The target is an EthD domain-containing protein from Branchiibius, or possibly one domain of it, and the binder is a nanobody.

Target sequence: MHRITVVYEQPTSVDEFEEHYANTHVDLVKSLPGLRRFTTSHPRGLGGEKTPYFVAELWFDDEAALNAALTSPQMAAAGKDAATLPADMTMYLAEVVEQ

Starting nanobody: QVQLQESGGGLVQAGGSLRLSCTTSGLRTRNFIISWFRQAPGEEREFVGAIILRDGSTDYADSVKGRFTISRDNAKNTFYLQMNSLKTEDTAVYYCAAQLEFFALLRRGFYYWGQGTQVTVSS

This is the structural model for those sequences.
């Protein structure tokens, strides 16, 4: 499986972030072609100094499915919408290996 | 909405200096790259330089490196292009543009463009 991880830093407005993400962004992400799983979390730190505010994880079957999603018009819409969220974000792509 | 507007263009003699401004709104995060492009008549739009908002790093086209400098005013949502040692070849309409880092890394366009400002360098 291949995964996109989106890590959001503390929003400048938590209420605006949560409302927009839940009411608009989730549906845009759900429209991505080949999306198998989509989860979100509010992590808590275990002694770390920097804890992300919010983490989104998106799973795809393989690299080809991931690349098809990345180049899709649905990803363009989701990315443009993410730019309206009041939080800095960092994105990671990874192959997920079962241990 | 992300919006950009250029100002500060005009007529200047070769060897002179000019500072362009790009006033922005709707940049809610540091996930943007602010770029300057230029277009001379009958030519394609050419990259001039960029500033990455995440870390403030800058990059420039070889043709302007050492002569042009991009900066920002943190108290205002304004970006500057300082143009020194101007040449007649620098005559063009100058555009500022914003792009999400995500789309830049994927080599997808999706720029937010300003309307452009004319710079004319006379000999």

Numbering runs sequentially along each chain, not by an antibody scheme. The nanobody's CDR3 loop lies against a largely hydrophobic helical surface, from target Leu70 to Ala83. CDR1 meets the acidic target residues Glu16 and Asp88 and the strand beginning at Met89.

Every structure, gain, loss and tie described here is a computational estimate, not a measurement. Each round edits the template, the best nanobody so far, and is judged against it.

## Round 1: Leu105

Against the template, Leu105→Phe likely wins on predicted binding. Neither side chain makes steady contact with the target from this CDR3 position, so the contacts do not explain the gain. Phe105 is carried forward.

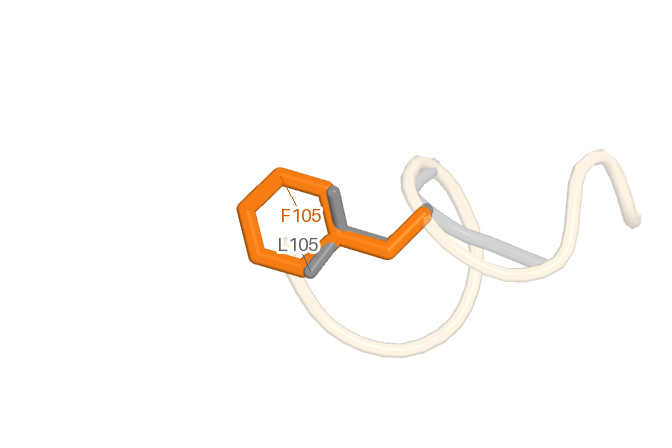
Leu105→Phe, with the old side chain gray and the new one orange; target residues, blue in close-ups, are too distant to appear. Here and below, any dashes link polar atoms that lie close in one sampled model; the text goes by what most predictions agree on, which may be fewer bonds.

## Round 2: Asn31

The Asn31→Ser change in CDR1 hurts predicted binding. Serine keeps the hydrogen bond to the backbone of target Met89 but no longer packs against that residue, and binder Arg54 loses its bond to target Thr90. The shorter side chain probably fits the strand less snugly. The template stays.

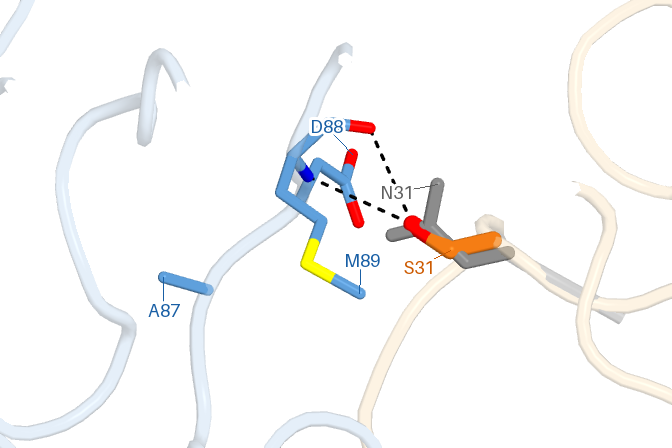
Asn31→Ser beside target Ala87, Asp88 and Met89.

## Round 3: Asn31 and Gly109

With Asn31→Ser and Gly109→Glu, the modelled complex seems much more loosely bound. This time Ser31 loses even the hydrogen bond, only grazing target Asp88 and Met89. Glu109 in CDR3, like the glycine, finds no steady partner. Both edits are dropped.

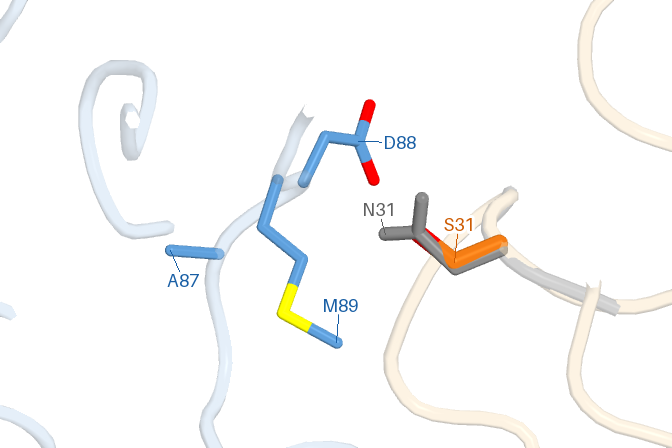
Asn31→Ser near target Ala87, Asp88 and Met89.

## Round 4: Asn31, Phe32 and Phe103

Together, Asn31→Arg, Phe32→Asn and Phe103→Ile are a large loss for predicted binding. In the template, Asn31 holds target Met89, Phe32 brushes Ala83, and Phe103 covers Ala76, Gly79 and Lys80. The variant cannot be placed reliably on the target, so its contacts are unknown. It is set aside.

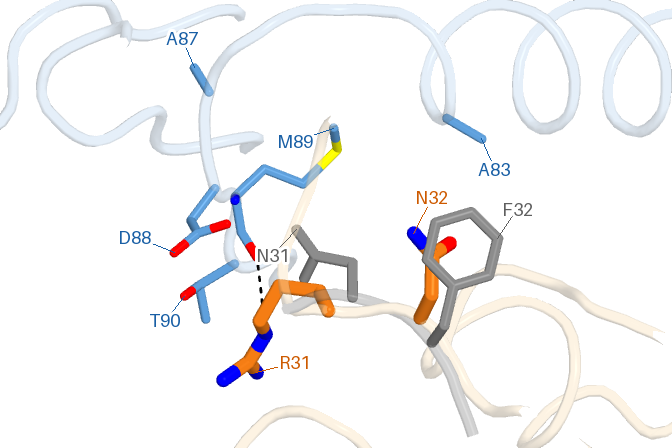
Asn31→Arg and Phe32→Asn, with target Ala83 and Ala87 through Thr90.

## Round 5: Gly109, Phe110 and Tyr111

Gly109→Glu, Phe110→Ser and Tyr111→Ala are predicted to enhance affinity over the template. Ser110 still rests on target Ala76 but gives up the phenylalanine's contact with Lys80, which Glu109 and Ala111 only skim.

The nanobody also shifts, and its Thr29 trades packing for hydrogen bonds to target Asp88 and the Ala87 backbone. Removing two bulky rings may allow this new seating, though no single edit can take the credit. All three join the template.

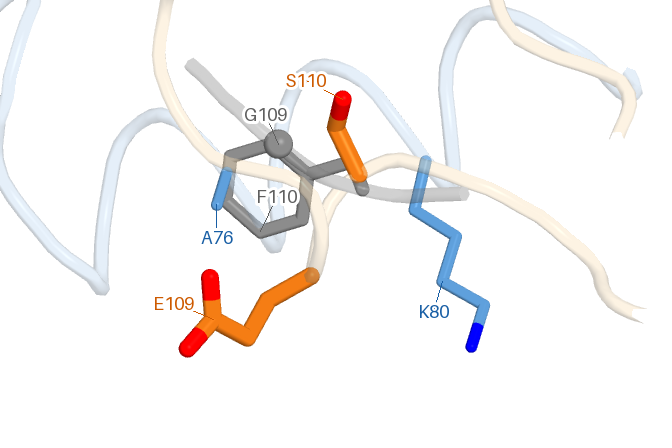
Phe110→Ser and Gly109→Glu near target Ala76 and Lys80, with the old binder laid onto the new pose.

## Round 6: Asn31, Ala111 and Tyr112

For the binder carrying Asn31→Glu, Ala111→Glu and Tyr112→Trp, predicted association is strongly disfavored. Glu31 keeps its hold on target Met89 but brings a negative charge close to Asp88, a likely repulsion. Glu111 hardly reaches target Lys80, while Trp112 packs there without the tyrosine's hydrogen bond to the backbone. The pose moves, binder Thr29 loses both bonds, and the template stands.

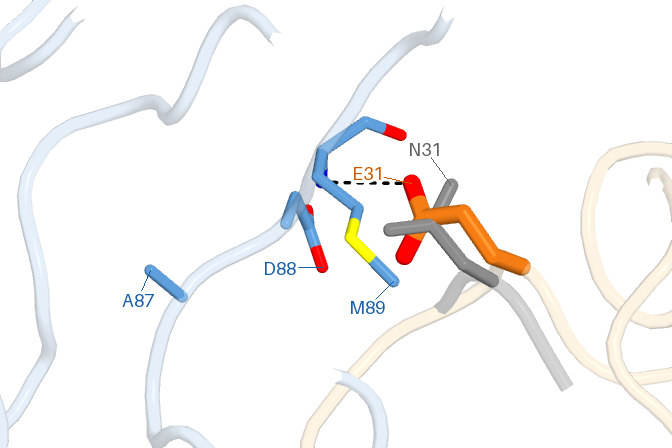
Asn31→Glu alongside target Ala87, Asp88 and Met89.

## Round 7: Leu100, Phe102 and Glu109

Leu100→His, Phe102→Ser and Glu109→Gly likely lose heavily on predicted binding. His100 retains target Ala83 and Met89 but not Ala82. Ser102 exchanges packing on target Met91 for a hydrogen bond to the Met89 backbone, and position 109 stays peripheral. Two polar replacements plausibly suit this greasy surface poorly. None of the edits is kept.

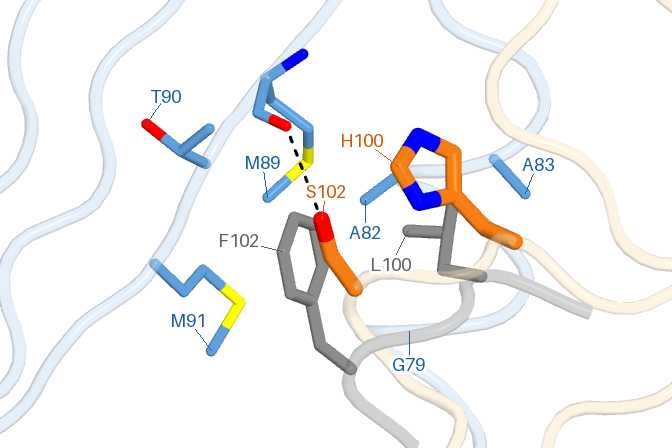
Leu100→His and Phe102→Ser among target Gly79, Ala82, Ala83 and Met89 through Met91.

## Round 8: Leu100

The Leu100→Tyr change badly hurts predicted binding. Tyrosine keeps the leucine's contacts with target Ala82, Ala83 and Met89 and adds Gly79. However, the pose shifts and binder Thr29 loses its hydrogen bonds. The ring may be too large to fit without moving the nanobody, so Leu100 stays.

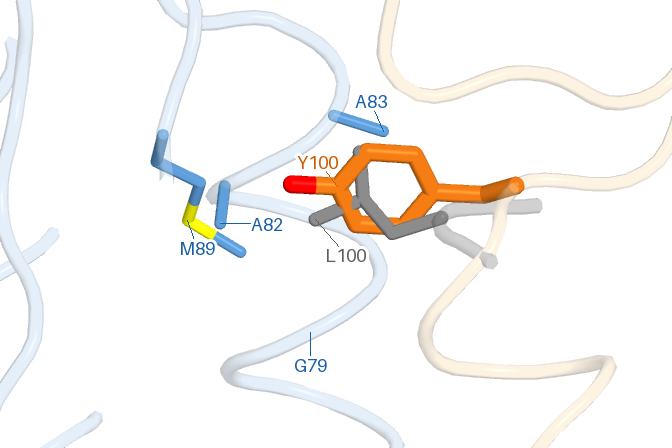
Leu100→Tyr against target Gly79, Ala82, Ala83 and Met89.

## Round 9: Arg28 and Arg30

With Arg28→Asn and Arg30→Asn, the modelled complex seems far less tightly bound. These CDR1 arginines form salt bridges with target Glu16 and Asp88, respectively. Short, neutral asparagines make neither, although the backbone of binder residue 30 still bonds to Asp88. Lost charge pairing is the likely cost, and the arginines remain.

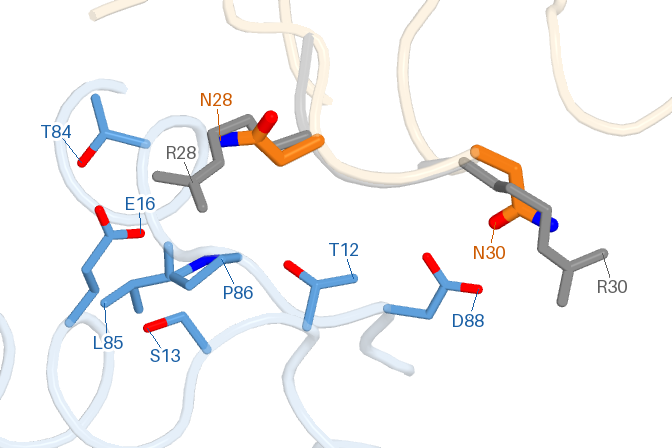
Arg28→Asn and Arg30→Asn, with target residues including Glu16, Pro86 and Asp88.

## Round 10: Ala111 and Tyr112

Ala111→Gly with Tyr112→His is a large loss for predicted binding. His112 reproduces the tyrosine's packing and backbone hydrogen bond at target Lys80, and position 111 still only grazes that lysine. The contacts offer no explanation, and the template is unchanged.

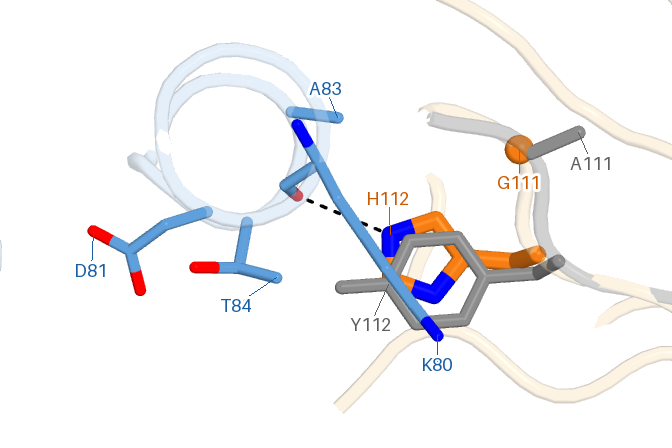
Tyr112→His and Ala111→Gly near target Lys80, Asp81, Ala83 and Thr84.

## Round 11: Phe32 and Ala104

Phe32→Val and Ala104→Pro are predicted to enhance affinity relative to the template. Val32 largely withdraws from target Ala83, while Pro104 packs on Leu70, where alanine had no steady contact. Binder Arg28 gains a backbone-to-backbone hydrogen bond with target Ala83, and Thr29 now packs on that alanine too.

The smaller valine may let CDR1 settle closer, and proline may stiffen CDR3, but their contributions cannot be separated. Both are carried forward.

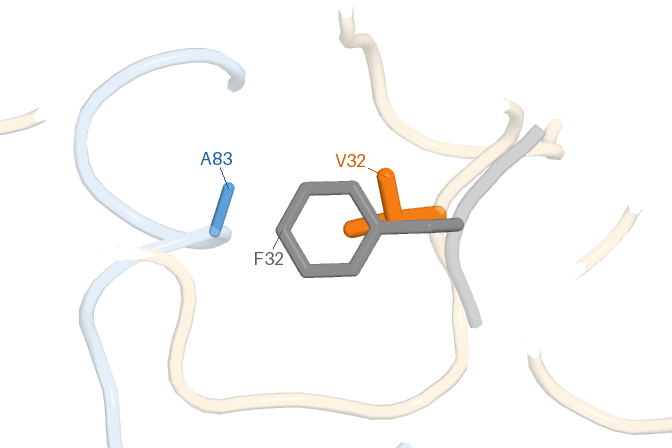
Phe32→Val next to target Ala83.

## Round 12: Arg28

For the binder carrying Arg28→Lys, predicted association is on par with the template. Lysine preserves the salt bridge to target Glu16, the backbone bond with Ala83 and the packing on Thr84 and Pro86. Either long, positive side chain appears to serve. The template keeps arginine.

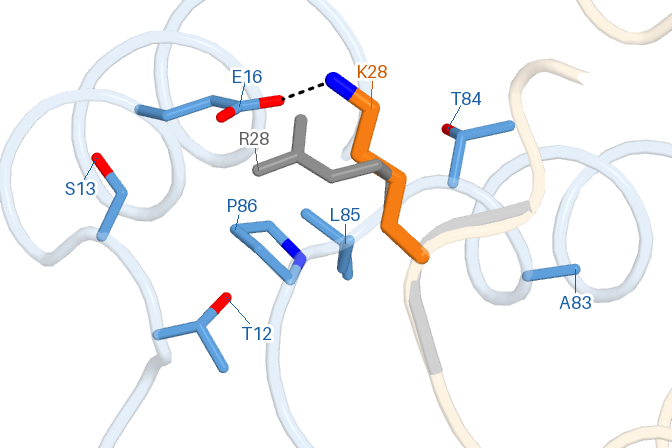
Arg28→Lys, with target residues including Glu16, Ala83, Thr84 and Pro86.

## Round 13: Leu100

Against the template, Leu100→Ser likely loses by a wide margin on predicted binding. Leucine now packs on target Gly79 and Ala83, whereas serine scarcely reaches Gly79. Alongside the tyrosine result, this suggests a spot suited to a medium-sized hydrophobic side chain. Leucine is retained.

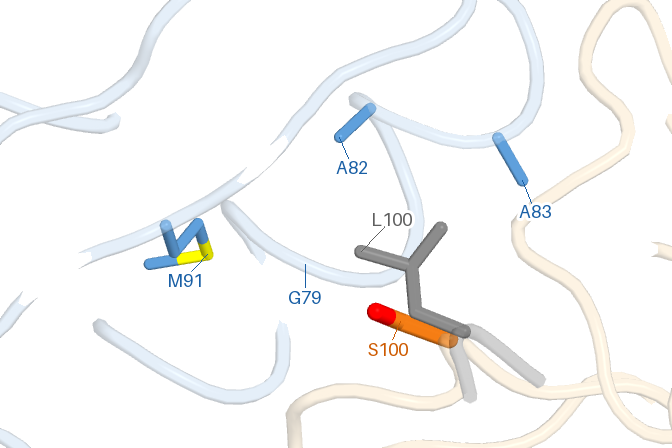
Leu100→Ser facing target Gly79, Ala82, Ala83 and Met91.

## Round 14: Arg30, Pro104 and Phe105

Combining Arg30→Tyr, Pro104→Ala and Phe105→Leu greatly hurts predicted binding. Tyr30 cannot form the salt bridge to target Asp88, and Ala104 lets go of Leu70. In the current template, Phe105 lies on target Met75, Gly79 and Met91, none of which Leu105 holds. Any of these losses could matter, and all three edits are discarded.

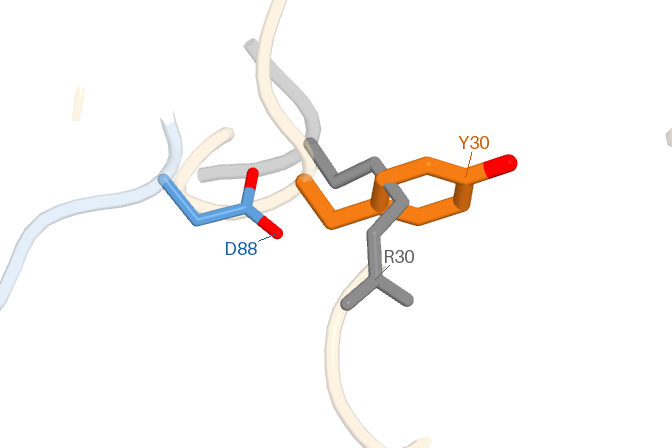
Arg30→Tyr beside target Asp88.

## Round 15: Phe102

With Phe102→Gly, the modelled complex seems much more loosely bound. The ring spans target Met89, Thr90 and Met91, while glycine makes only a glancing contact with Met91. Binder Phe105 also loses target Met75 and Gly79, so Phe102 may support its neighbor as well as cover the strand. It stays.

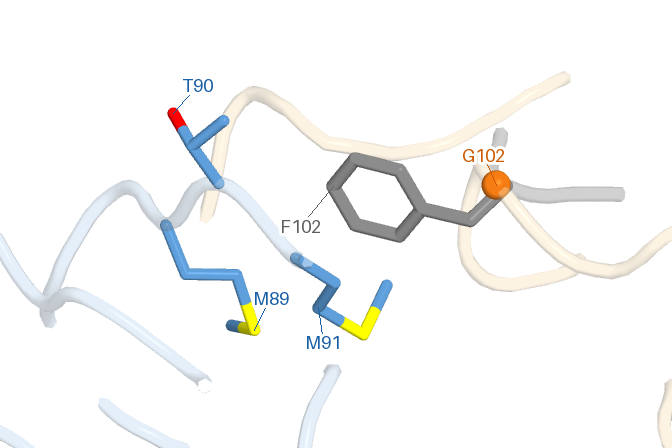
Phe102→Gly over target Met89, Thr90 and Met91.

## Round 16: Gly26, Pro104 and Ser110

Gly26→Glu, Pro104→Thr and Ser110→Asp are a major loss for predicted binding. Glu26 in CDR1 loses the glycine's faint contact with target Ala83 and Thr84, and Thr104 leaves Leu70. Asp110 gives up packing on target Ala76 without forming a salt bridge to Lys80. The added charges thus find no partners, and the template holds.

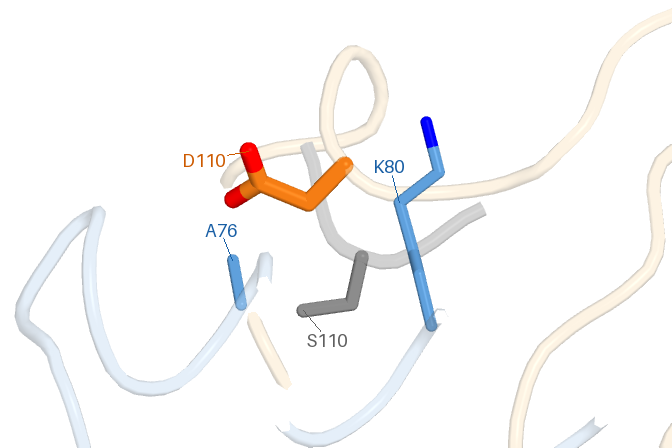
Ser110→Asp near target Ala76 and Lys80.

## Round 17: Asn31

Asn31→Val is predicted to reduce affinity sharply. Valine's side chain cannot hydrogen-bond to the backbone of target Met89, and it makes no steady contact at all. The pose shifts, and binder Arg107 loses its bonds to the backbone of target Leu70 and Thr71. Asparagine, which seems to offer both polarity and reach, remains.

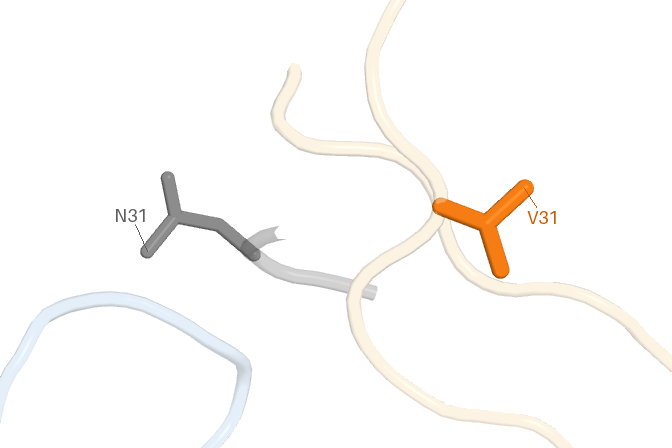
Asn31→Val, with the old binder laid onto the new pose and no target residue near enough to draw.

## Round 18: Arg28

For the binder carrying Arg28→Thr, predicted association is disfavored relative to the template. Threonine hydrogen-bonds to the backbone of target Thr84 and Leu85 and still packs on Pro86, but the Glu16 salt bridge and Ala83 bond disappear. Since lysine ties, positive charge with reach probably matters here. Arg28 is kept.

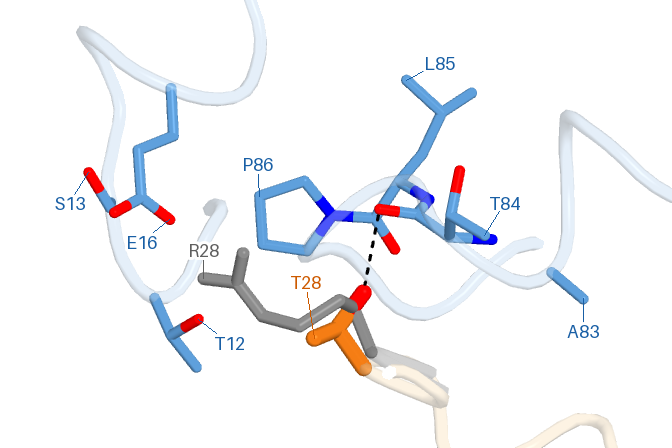
Arg28→Thr, with target residues including Glu16, Thr84, Leu85 and Pro86.

## Round 19: Arg30, Pro104 and Tyr112

Arg30→Lys, Pro104→Asp and Tyr112→Leu likely lose badly on predicted binding. Despite its charge, Lys30 packs on target Asp88 without a salt bridge. Asp104 fails to contact the hydrophobic target Leu70, and Leu112 touches Lys80 without the hydrogen bond. The blame cannot be apportioned, and none is adopted.

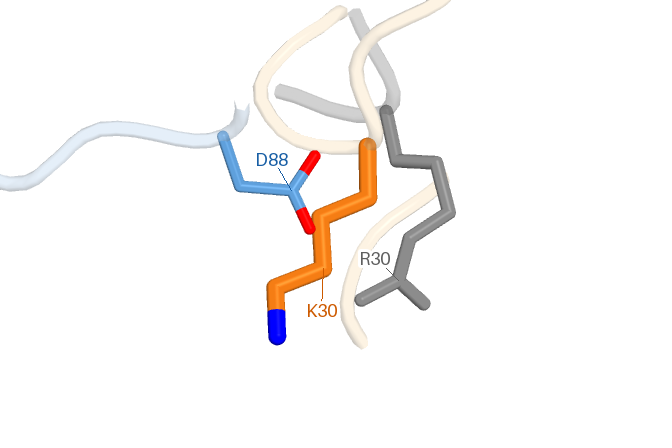
Arg30→Lys beside target Asp88.

## What this target wants

The best design is the template from round 11, carrying Phe32→Val, Ala104→Pro, Leu105→Phe, Gly109→Glu, Phe110→Ser and Tyr111→Ala. Its modelled interface is confident, and it is predicted to bind far better than the starting nanobody.

Final nanobody: QVQLQESGGGLVQAGGSLRLSCTTSGLRTRNVIISWFRQAPGEEREFVGAIILRDGSTDYADSVKGRFTISRDNAKNTFYLQMNSLKTEDTAVYYCAAQLEFFPFLRRESAYWGQGTQVTVSS

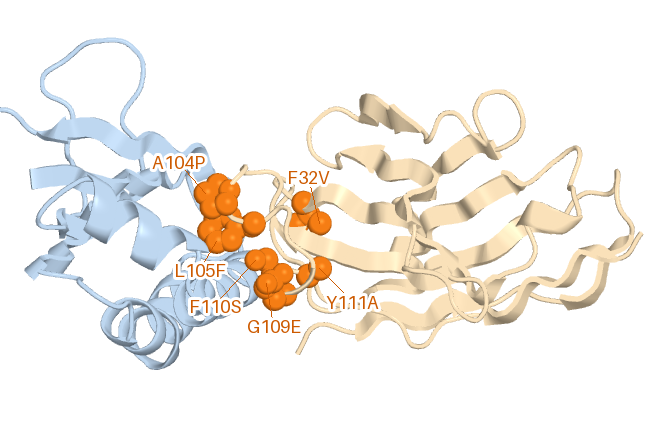
The final complex, with the target pale blue, the binder pale orange and changed side chains as orange spheres.

In CDR1, the predictions favor charge pairing and hydrogen bonds: arginine or lysine at 28 for target Glu16, and asparagine at 31 for the Met89 backbone. Arg30 and Thr29 both engage target Asp88, though neither is tested alone.

In CDR3, they favor well-fitted hydrophobic side chains: leucine at 100 on target Gly79 and Ala83, and phenylalanines at 102 and 105 over the methionine-rich patch. Pro104 on target Leu70, Ser110 on Ala76 and Tyr112 on Lys80 are supported only by combined edits, while Arg107, bonded to the Leu70 and Thr71 backbone, is untested.

The predictions argue against removing the CDR1 positive charges, replacing Asn31, stripping the ring from 102, or swapping Leu100 for something much smaller or bulkier. More tentatively, they discourage placing an acid beside target Asp88.